# Mutations in a minibinder designed against a Chitinophagaceae redoxin domain-containing protein

Target, a redoxin domain-containing protein (possibly a single domain of it): MKRLIFLFSFIGFSILSQAQTDADISPSQRFKLFPQAKLLLADSVHFFTKSDLKKNKPVMMIVFNPDCGHCQHETEALLKVIDKFKGIQIIMATMAPLYEMNQFVKDYKLDQYKNITVAKDVSYYLPTYYKIYNLPFLAFYDKKFNLISDFSGTMPMADVLKVFGR

Starting binder, 84 residues: QRRWLREFRDQFRDEVREAARDGRLDDREEREDAQEELQVFDQLLGRGSGGSSSTRSTRLTRRQRQRQQQFIQQVLRWMRLFDQ

The predicted pose of the binder on its target:
């Protein structure tokens, strides 16, 4: 495991030096669609997909890591003003082990908010779809699920609300 | 077996299909780019080695090999971050 990571790190260095191609725009920016991600729910059995989104309601995607301090602060800031997100669907996705995700849900009582879904990206699809380098990563969708914009890092909640006209 | 890679490829295929249905791939070059990315994932899964001469003749281009290497590097970066 450690030796395999070392070998790929060397190859990865060479790849980075050649990363300037026409494909530098993320699939998210090319398609401007909510991702066809298959996100594993807390019960480890059922998946959340785009078809589970409520029709005609805007969406906010938050890609996060439970162990990330900036992700924790963004979650806390969101919850302080969560009432202002009425009618906005919030999808919180992580690649963390399901146990760690579920502990995060418990710690912040995220299951008390009907407009928040927390799920695991078991296939590592979202980092490639969005071309994510840092967490948290936010993507904003209108009521027809077209991409409005995205943001890498912590975004003040006043600016997040402004994206949705709130 | 790389079950997550199969699921990754299937999600991207569904993405391309939706984009086409919504008229977001009307540009020929964008359609060809999307299909080339699917070929990269198929090669990683070994599907392109199914014994067909046309499958073997669709060997990855230099651009596709760079995309494949970028993809591998990104997955490894995220696996290390989440300690998996």
């Amino acid at each position: 495991m450690k030796r395999l990571i070392f070998l790929f790190s060397f190859i990865g260095f060479s790849i980075l030096s050649q990363a300037q191609t026409d494909a530098d725009i993320s699939p998210s920016q090319r398609f401007k669609l909510f991702p066809q991600a298959k996100l594993l729910l807390a019960d480890s059995v059922h998946f959340f997909t785009k078809s589970d989104l409520k029709k005609n309601k805007p969406v906010m995607m938050i890609v996060f890591n439970p162990d990330c301090g900036h992700c924790q602060h963004e979650t806390e800031a969101l919850l302080k003003v969560i009432d202002k997100f009425k009618g906005i669907q919030i999808i919180m996705a992580t690649m963390a082990p399901l146990y760690e995700m579920n502990q995060f849900v418990k710690d912040y009582k995220l299951d008390q908010y009907k407009n928040i879904t927390v799920a695991k990206d078991v296939s590592y699809y979202l980092p490639t779809y969005y071309k994510i380098y840092n967490l948290p990563f936010l993507a904003f969708y209108d009521k027809k699920f077209n991409l409005i914009s995205d943001f890498s890092g912590t975004m003040p909640m006043a600016d997040v609300l402004k994206v949705f006209g709130r | 077996q790389r079950r997550w890679l199969r699921e990754f490829r299937d999600q991207f295929r569904d993405e391309v299909r939706e984009a086409a249905r919504d008229g977001r791939l009307d540009d020929r070059e964008e359609r060809e780019d999307a299909q080339e990315e699917l070929q990269v994932f198929d090669q990683l899964l070994g599907r392109g080695s199914g014994g067909s001469s046309s499958t073997r003749s669709t060997r990855l281009t230099r651009r596709q090999r760079q995309r494949q290497q970028q993809f591998i590097q990104q997955v490894l970066r995220w696996m290390r971050l989440f300690d998996q």

The site on the target included R30, F31 and L33, the stretch from P35 to K38, a tyrosine-rich segment from S123 to Y133, and nearby M95, A96 and L135. The starting binder met it mainly through helices 1 and 3. All structures and binding effects described here were computed, and none was measured. Each round altered the best design so far, called the template, and was compared with it.

## 1. F8→V

For the binder carrying F8→V, predicted association with the target was strongly disfavored relative to the template. In helix 1, F8 had rested against target Y124, Y125 and T128. Valine reached only S123 and Y125, and binder F12 also lost its contact with Y125. The short, branched side chain probably could not fill the space that the ring had occupied.

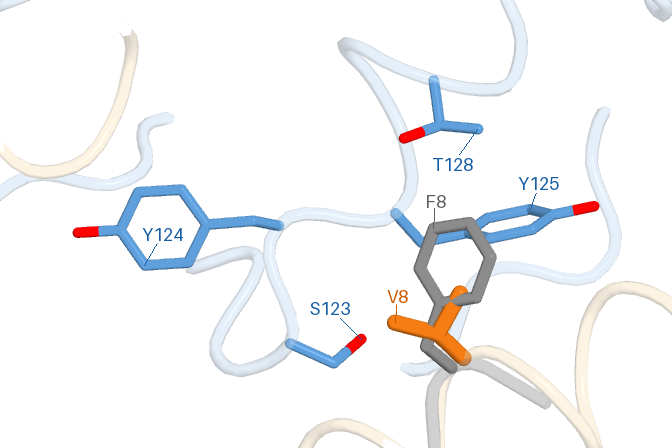
F8→V beside target S123, Y124, Y125 and T128, with the old side chain in gray, the new one in orange and target residues in blue. These views use one predicted model apiece and draw its polar contacts as dashes; the text counts only contacts that most of the models share.

## 2. D33→A

The D33→A mutation boosted predicted affinity, and this design became the template. D33, in helix 2, had no stable contact with the target, and alanine only grazed target R30. The salt bridge between binder E37 and R30 was lost, so the contacts did not explain the gain. Alanine's greater preference for helices may have contributed.

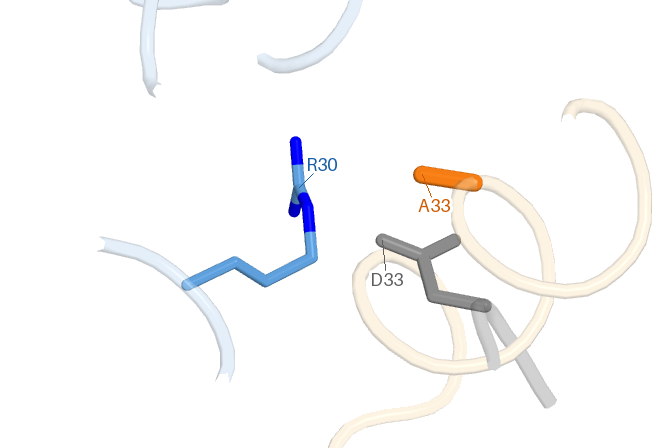
D33→A beside target R30.

## 3. F82→Q

The next mutation, F82→Q, tended to worsen modelled binding. Near the end of helix 3, F82 had lain against target N65, M95, A96 and L135. Glutamine left this largely nonpolar patch and touched Y124 instead, suggesting that a polar amide was a poor substitute for the ring.

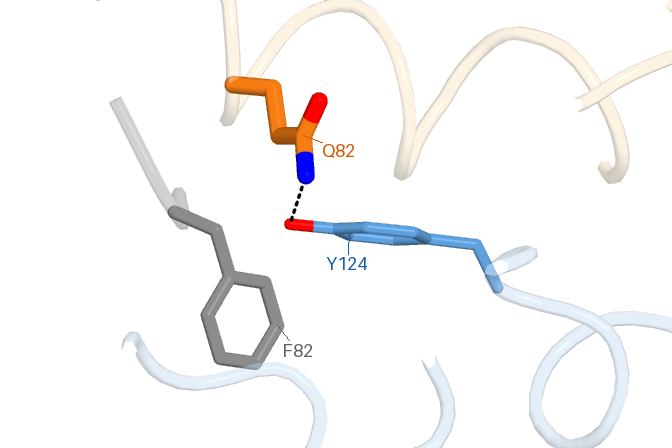
F82→Q beside target Y124, with the old binder laid onto the new pose.

## 4. F12→E

With F12→E, computed association was heavily disfavored. F12, in helix 1, had fitted among target P27, F31 and Y125, whereas glutamate only brushed Y125. Binder A34 and W78 lost contacts too. Removing an aromatic group from this hydrophobic cluster probably loosened the surrounding interface.

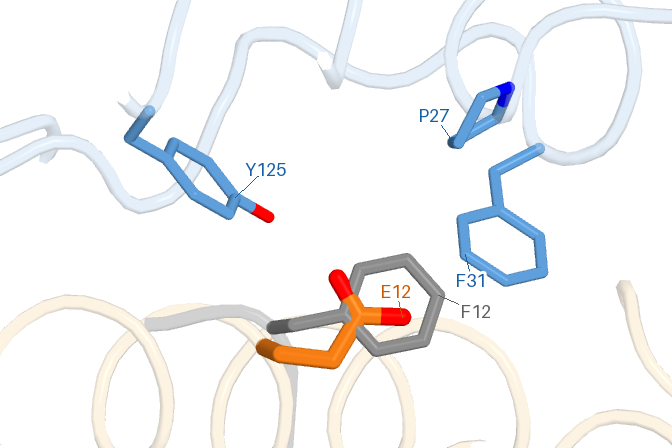
F12→E among target P27, F31 and Y125.

## 5. W78→F

The W78→F mutation compromised predicted affinity. From helix 3, the tryptophan had spanned target M95, Y124, P127, I132, Y133 and L135. Phenylalanine retained only Y124 and P127, and neighboring binder residues M79 and F82 also gave up contacts. Aromatic character alone seemed insufficient for a surface this broad.

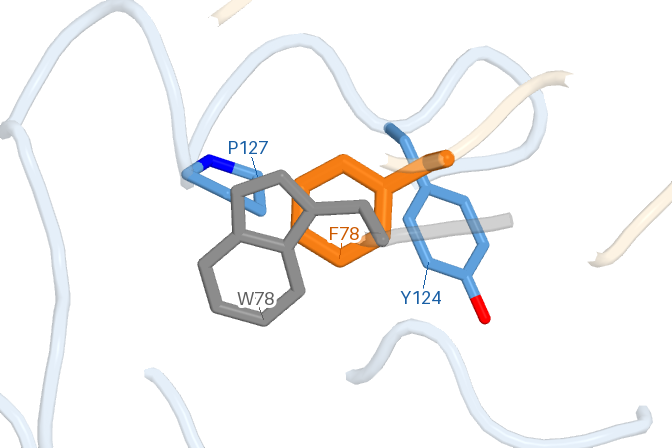
W78→F beside target Y124 and P127, with the old binder laid onto the new pose.

## 6. R63→Y

Replacing R63 with tyrosine tended to weaken binding in the model. The helix 3 arginine had no lasting contact with the target, while tyrosine settled against target A19. No contacts were lost elsewhere, leaving the decline unexplained.

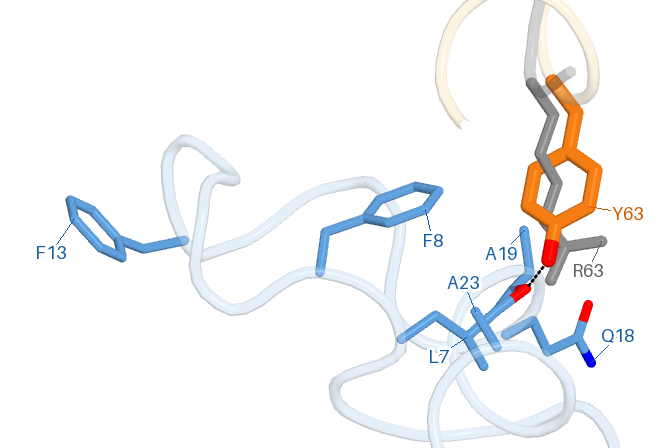
R63→Y near target L7, F8, F13, Q18, A19 and A23.

## 7. Q11→E

For the Q11→E binder, predicted association was less favorable than for the template. Q11, in helix 1, had touched target Q36, A37 and Y125 and formed hydrogen bonds to S123 and the K38 backbone. Glutamate kept all of these, although binder W78 and F82 lost some of their packing. The local contacts offered no explanation, but a charge may have been costlier to bury here than a neutral amide.

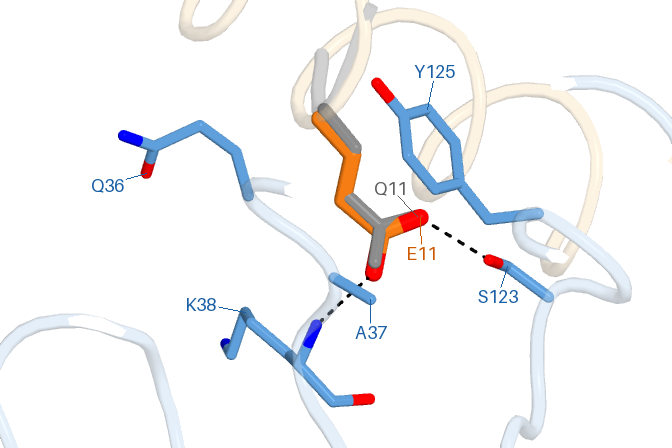
Q11→E among target Q36, A37, K38, S123 and Y125.

## 8. E30→D

The E30→D mutation sharply reduced predicted affinity. In the template, binder E30 of helix 2 lay along target R30 and formed a salt bridge with it. Aspartate, equally charged but one methylene shorter, made no persistent target contact. Lost reach was a plausible cause, as was aspartate's weaker helix propensity.

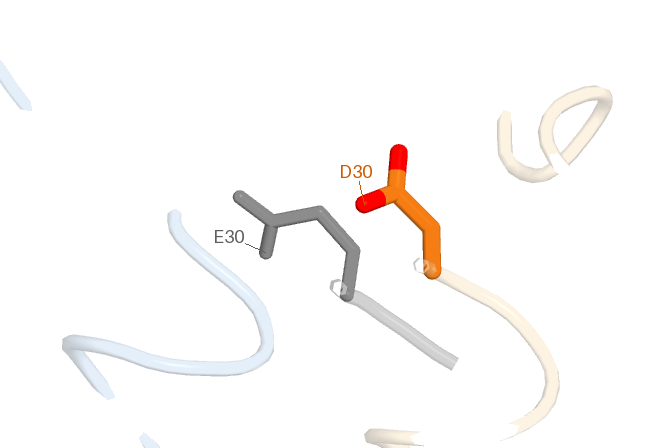
E30→D, with the old binder laid onto the new pose and no target residue close enough to be drawn.

## 9. E15→F, E18→Y and F82→Q

Together, E15→F, E18→Y and F82→Q greatly worsened modelled binding. In helix 1, E15 had hydrogen-bonded to target Y125 and the Q36 backbone, while E18 had a hydrogen bond to target Q36 and a salt bridge to K50. The mutant could not be placed reliably on the target, so its contacts were unknown. Aromatic replacements would be expected to disrupt this polar network, but F82→Q had already been unfavorable alone, and the loss could not be apportioned.

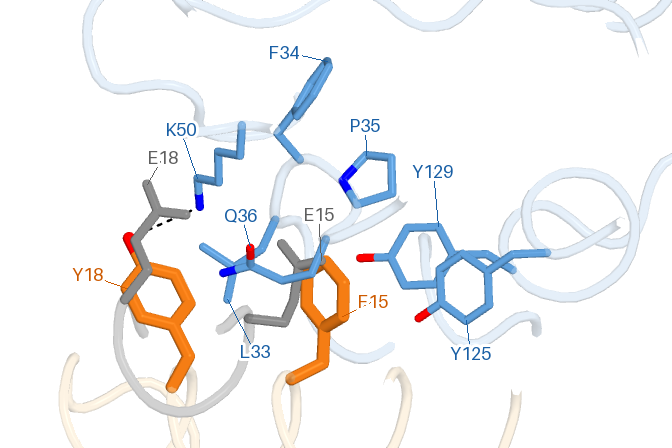
E15→F and E18→Y near target L33, F34, P35, Q36, K50, Y125 and Y129.

## 10. A34→K

For the binder carrying A34→K, computed association was disfavored. A34, in helix 2, had sat against target F31. Lysine found no stable partner, and binder R24 lost its hydrogen bond to the F31 backbone. A long, charged side chain probably suited this close nonpolar contact less well than a methyl group.

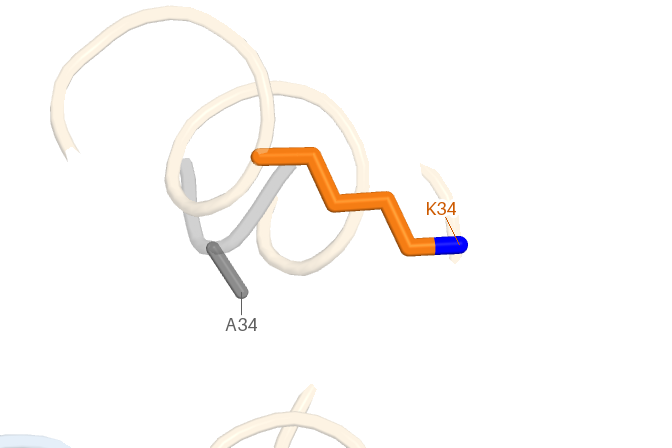
A34→K, with the old binder laid onto the new pose and no target residue near enough to be drawn.

## 11. E18→N, A19→S and Q84→M

The combination of E18→N, A19→S and Q84→M severely compromised predicted affinity. Binder E18 had paired with target K50, A19 had touched target F31, and the terminal Q84 had hydrogen-bonded to target Y124 and the M95 backbone. No dependable binding geometry emerged for the mutant. Losing a charge, adding a hydroxyl beside F31 or removing the terminal side-chain amide could each have contributed.

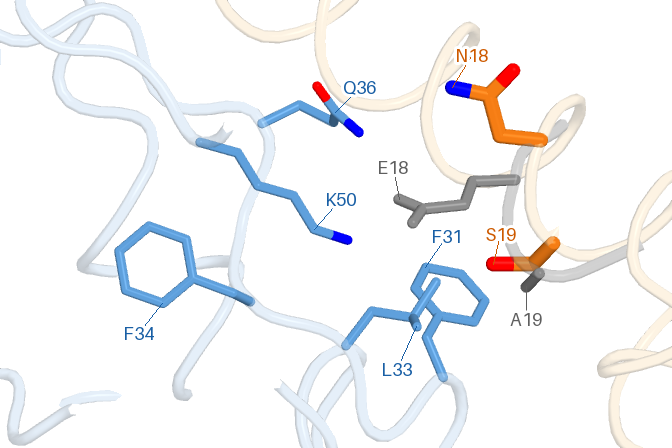
E18→N and A19→S near target F31, L33, F34, Q36 and K50.

## 12. Q11→P, D14→T and F71→L

Introducing Q11→P, D14→T and F71→L made modelled binding much worse. Proline still touched target Q36 and Y125 but lacked the glutamine's hydrogen bonds to S123 and K38. T14 kept the contact with Q36, and L71, in helix 3, sat more firmly on target T128 than F71 had. Binder W4, F12 and R24 each lost a contact. Distortion of helix 1 by proline was a likely contributor, although this mutation was not tested alone.

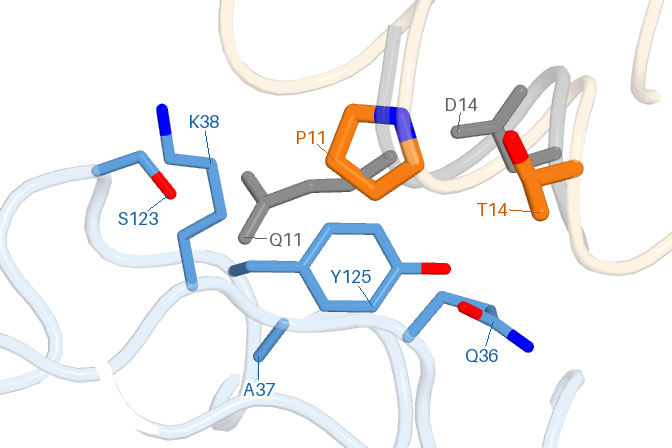
Q11→P and D14→T near target Q36, A37, K38, S123 and Y125.

## 13. F71→Y

With F71→Y, predicted association fell far below that of the template. F71 had only skimmed target T128, whereas tyrosine rested against it. Nothing else changed among the contacts, which did not account for so large an effect from one added hydroxyl.

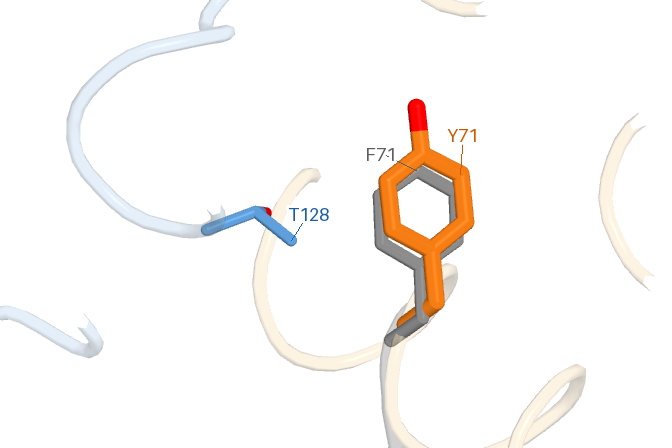
F71→Y beside target T128.

## 14. F12→S

The F12→S mutation greatly lowered predicted affinity. Serine lost target P27 and F31 and kept only a faint contact with Y125, while binder A34 again parted from F31. Since a neutral replacement fared poorly, as glutamate had, the missing hydrophobic ring was a better explanation than charge.

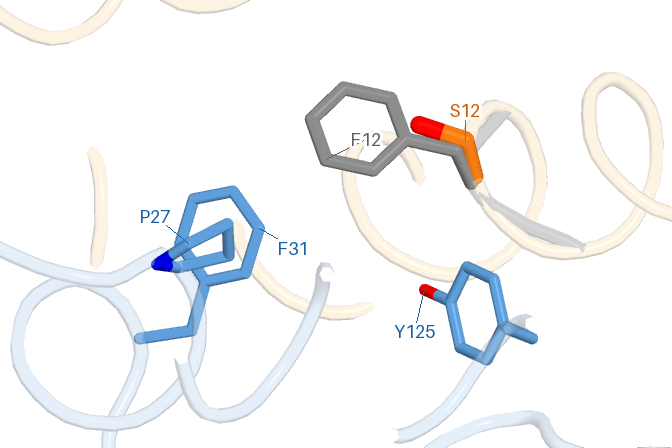
F12→S among target P27, F31 and Y125.

## 15. Q1→S, E7→D and E30→L

Combining Q1→S, E7→D and E30→L improved modelled binding, and all three were carried into the new template. Binder position 1 stayed clear of the target, and position 7, in helix 1, remained marginal, brushing S123 but no longer V122. L30 gave up the salt bridge to target R30 but still lay against that side chain, while binder E37 regained its own salt bridge to it. Taken with E30→D, this suggested that reach or helix propensity mattered more than charge at position 30. No mutation could be credited individually.

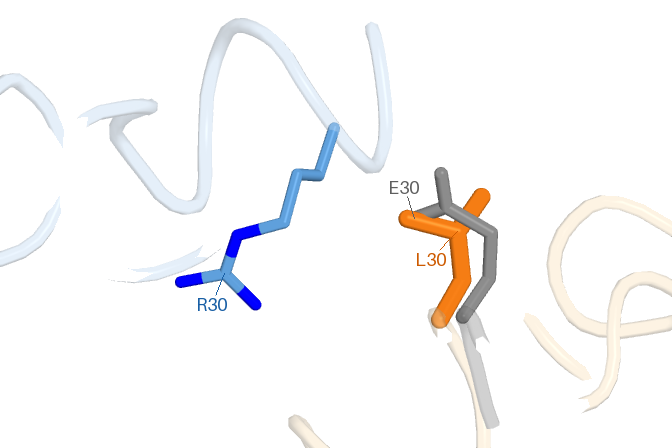
E30→L beside target R30.

## 16. F8→V, R24→D and R67→Q

For the binder carrying F8→V, R24→D and R67→Q, predicted association was strongly disfavored. Besides the F8 ring, it lacked loop residue R24, which had touched target L33 and hydrogen-bonded to N146 and the F31 backbone. R67, in helix 3, had touched target A23 and lain near the like-charged R30. The mutant's position on the target was too uncertain to assign contacts. F8→V alone had caused a large predicted loss, so the other mutations could not be judged.

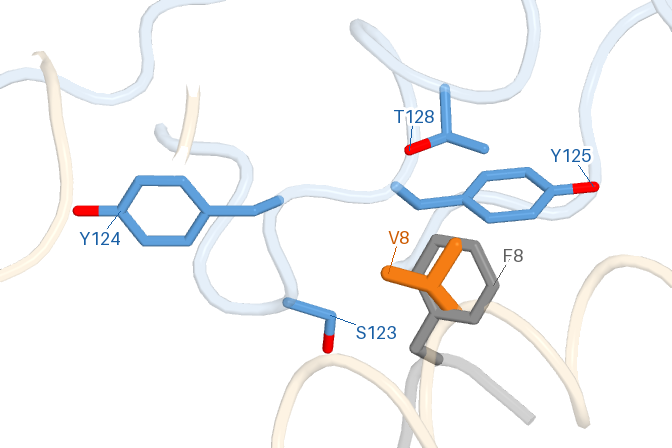
F8→V near target S123, Y124, Y125 and T128.

## Final design

The best design overall came from round 15: SRRWLRDFRDQFRDEVREAARDGRLDDRELREAAQEELQVFDQLLGRGSGGSSSTRSTRLTRRQRQRQQQFIQQVLRWMRLFDQ

It carried Q1→S, E7→D, D33→A and E30→L, had a confidently modelled interface and was predicted to bind better than the starting design.

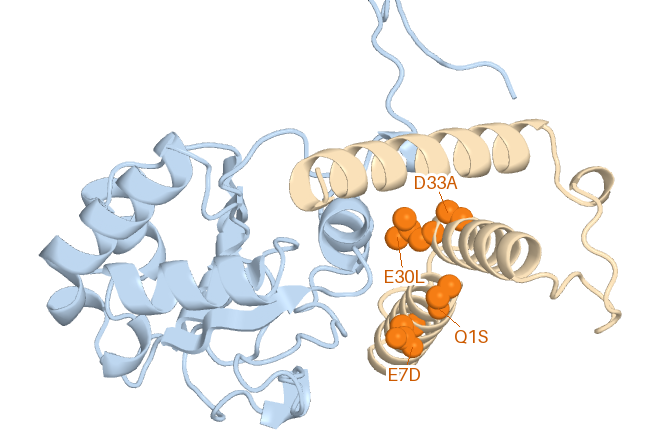
The final complex, with the target in pale blue, the binder in pale orange and side chains that differ from the start as orange spheres.

## What the target wants from a binder

The predictions favored large aromatic side chains at the center of the interface: binder F8 against target Y124 and Y125, F12 among P27, F31 and Y125, W78 across the surface from M95 to L135, and F82 beside M95 and A96. Every smaller or more polar replacement tried at these positions was unfavorable, especially at 8 and 12.

Around this core, they favored neutral glutamine at binder position 11, alanine at 33 and 34, and a side chain at 30 able to reach target R30, whether glutamate or leucine. Binder E15, E18 and R24 supplied hydrogen bonds and a salt bridge that appeared worth keeping, although they were changed only in combinations.

The predictions argued against aspartate at 30, lysine at 34 and, less directly, proline within helix 1. They also disfavored tyrosine at 63 and 71, where added contact with the target came with weaker computed binding.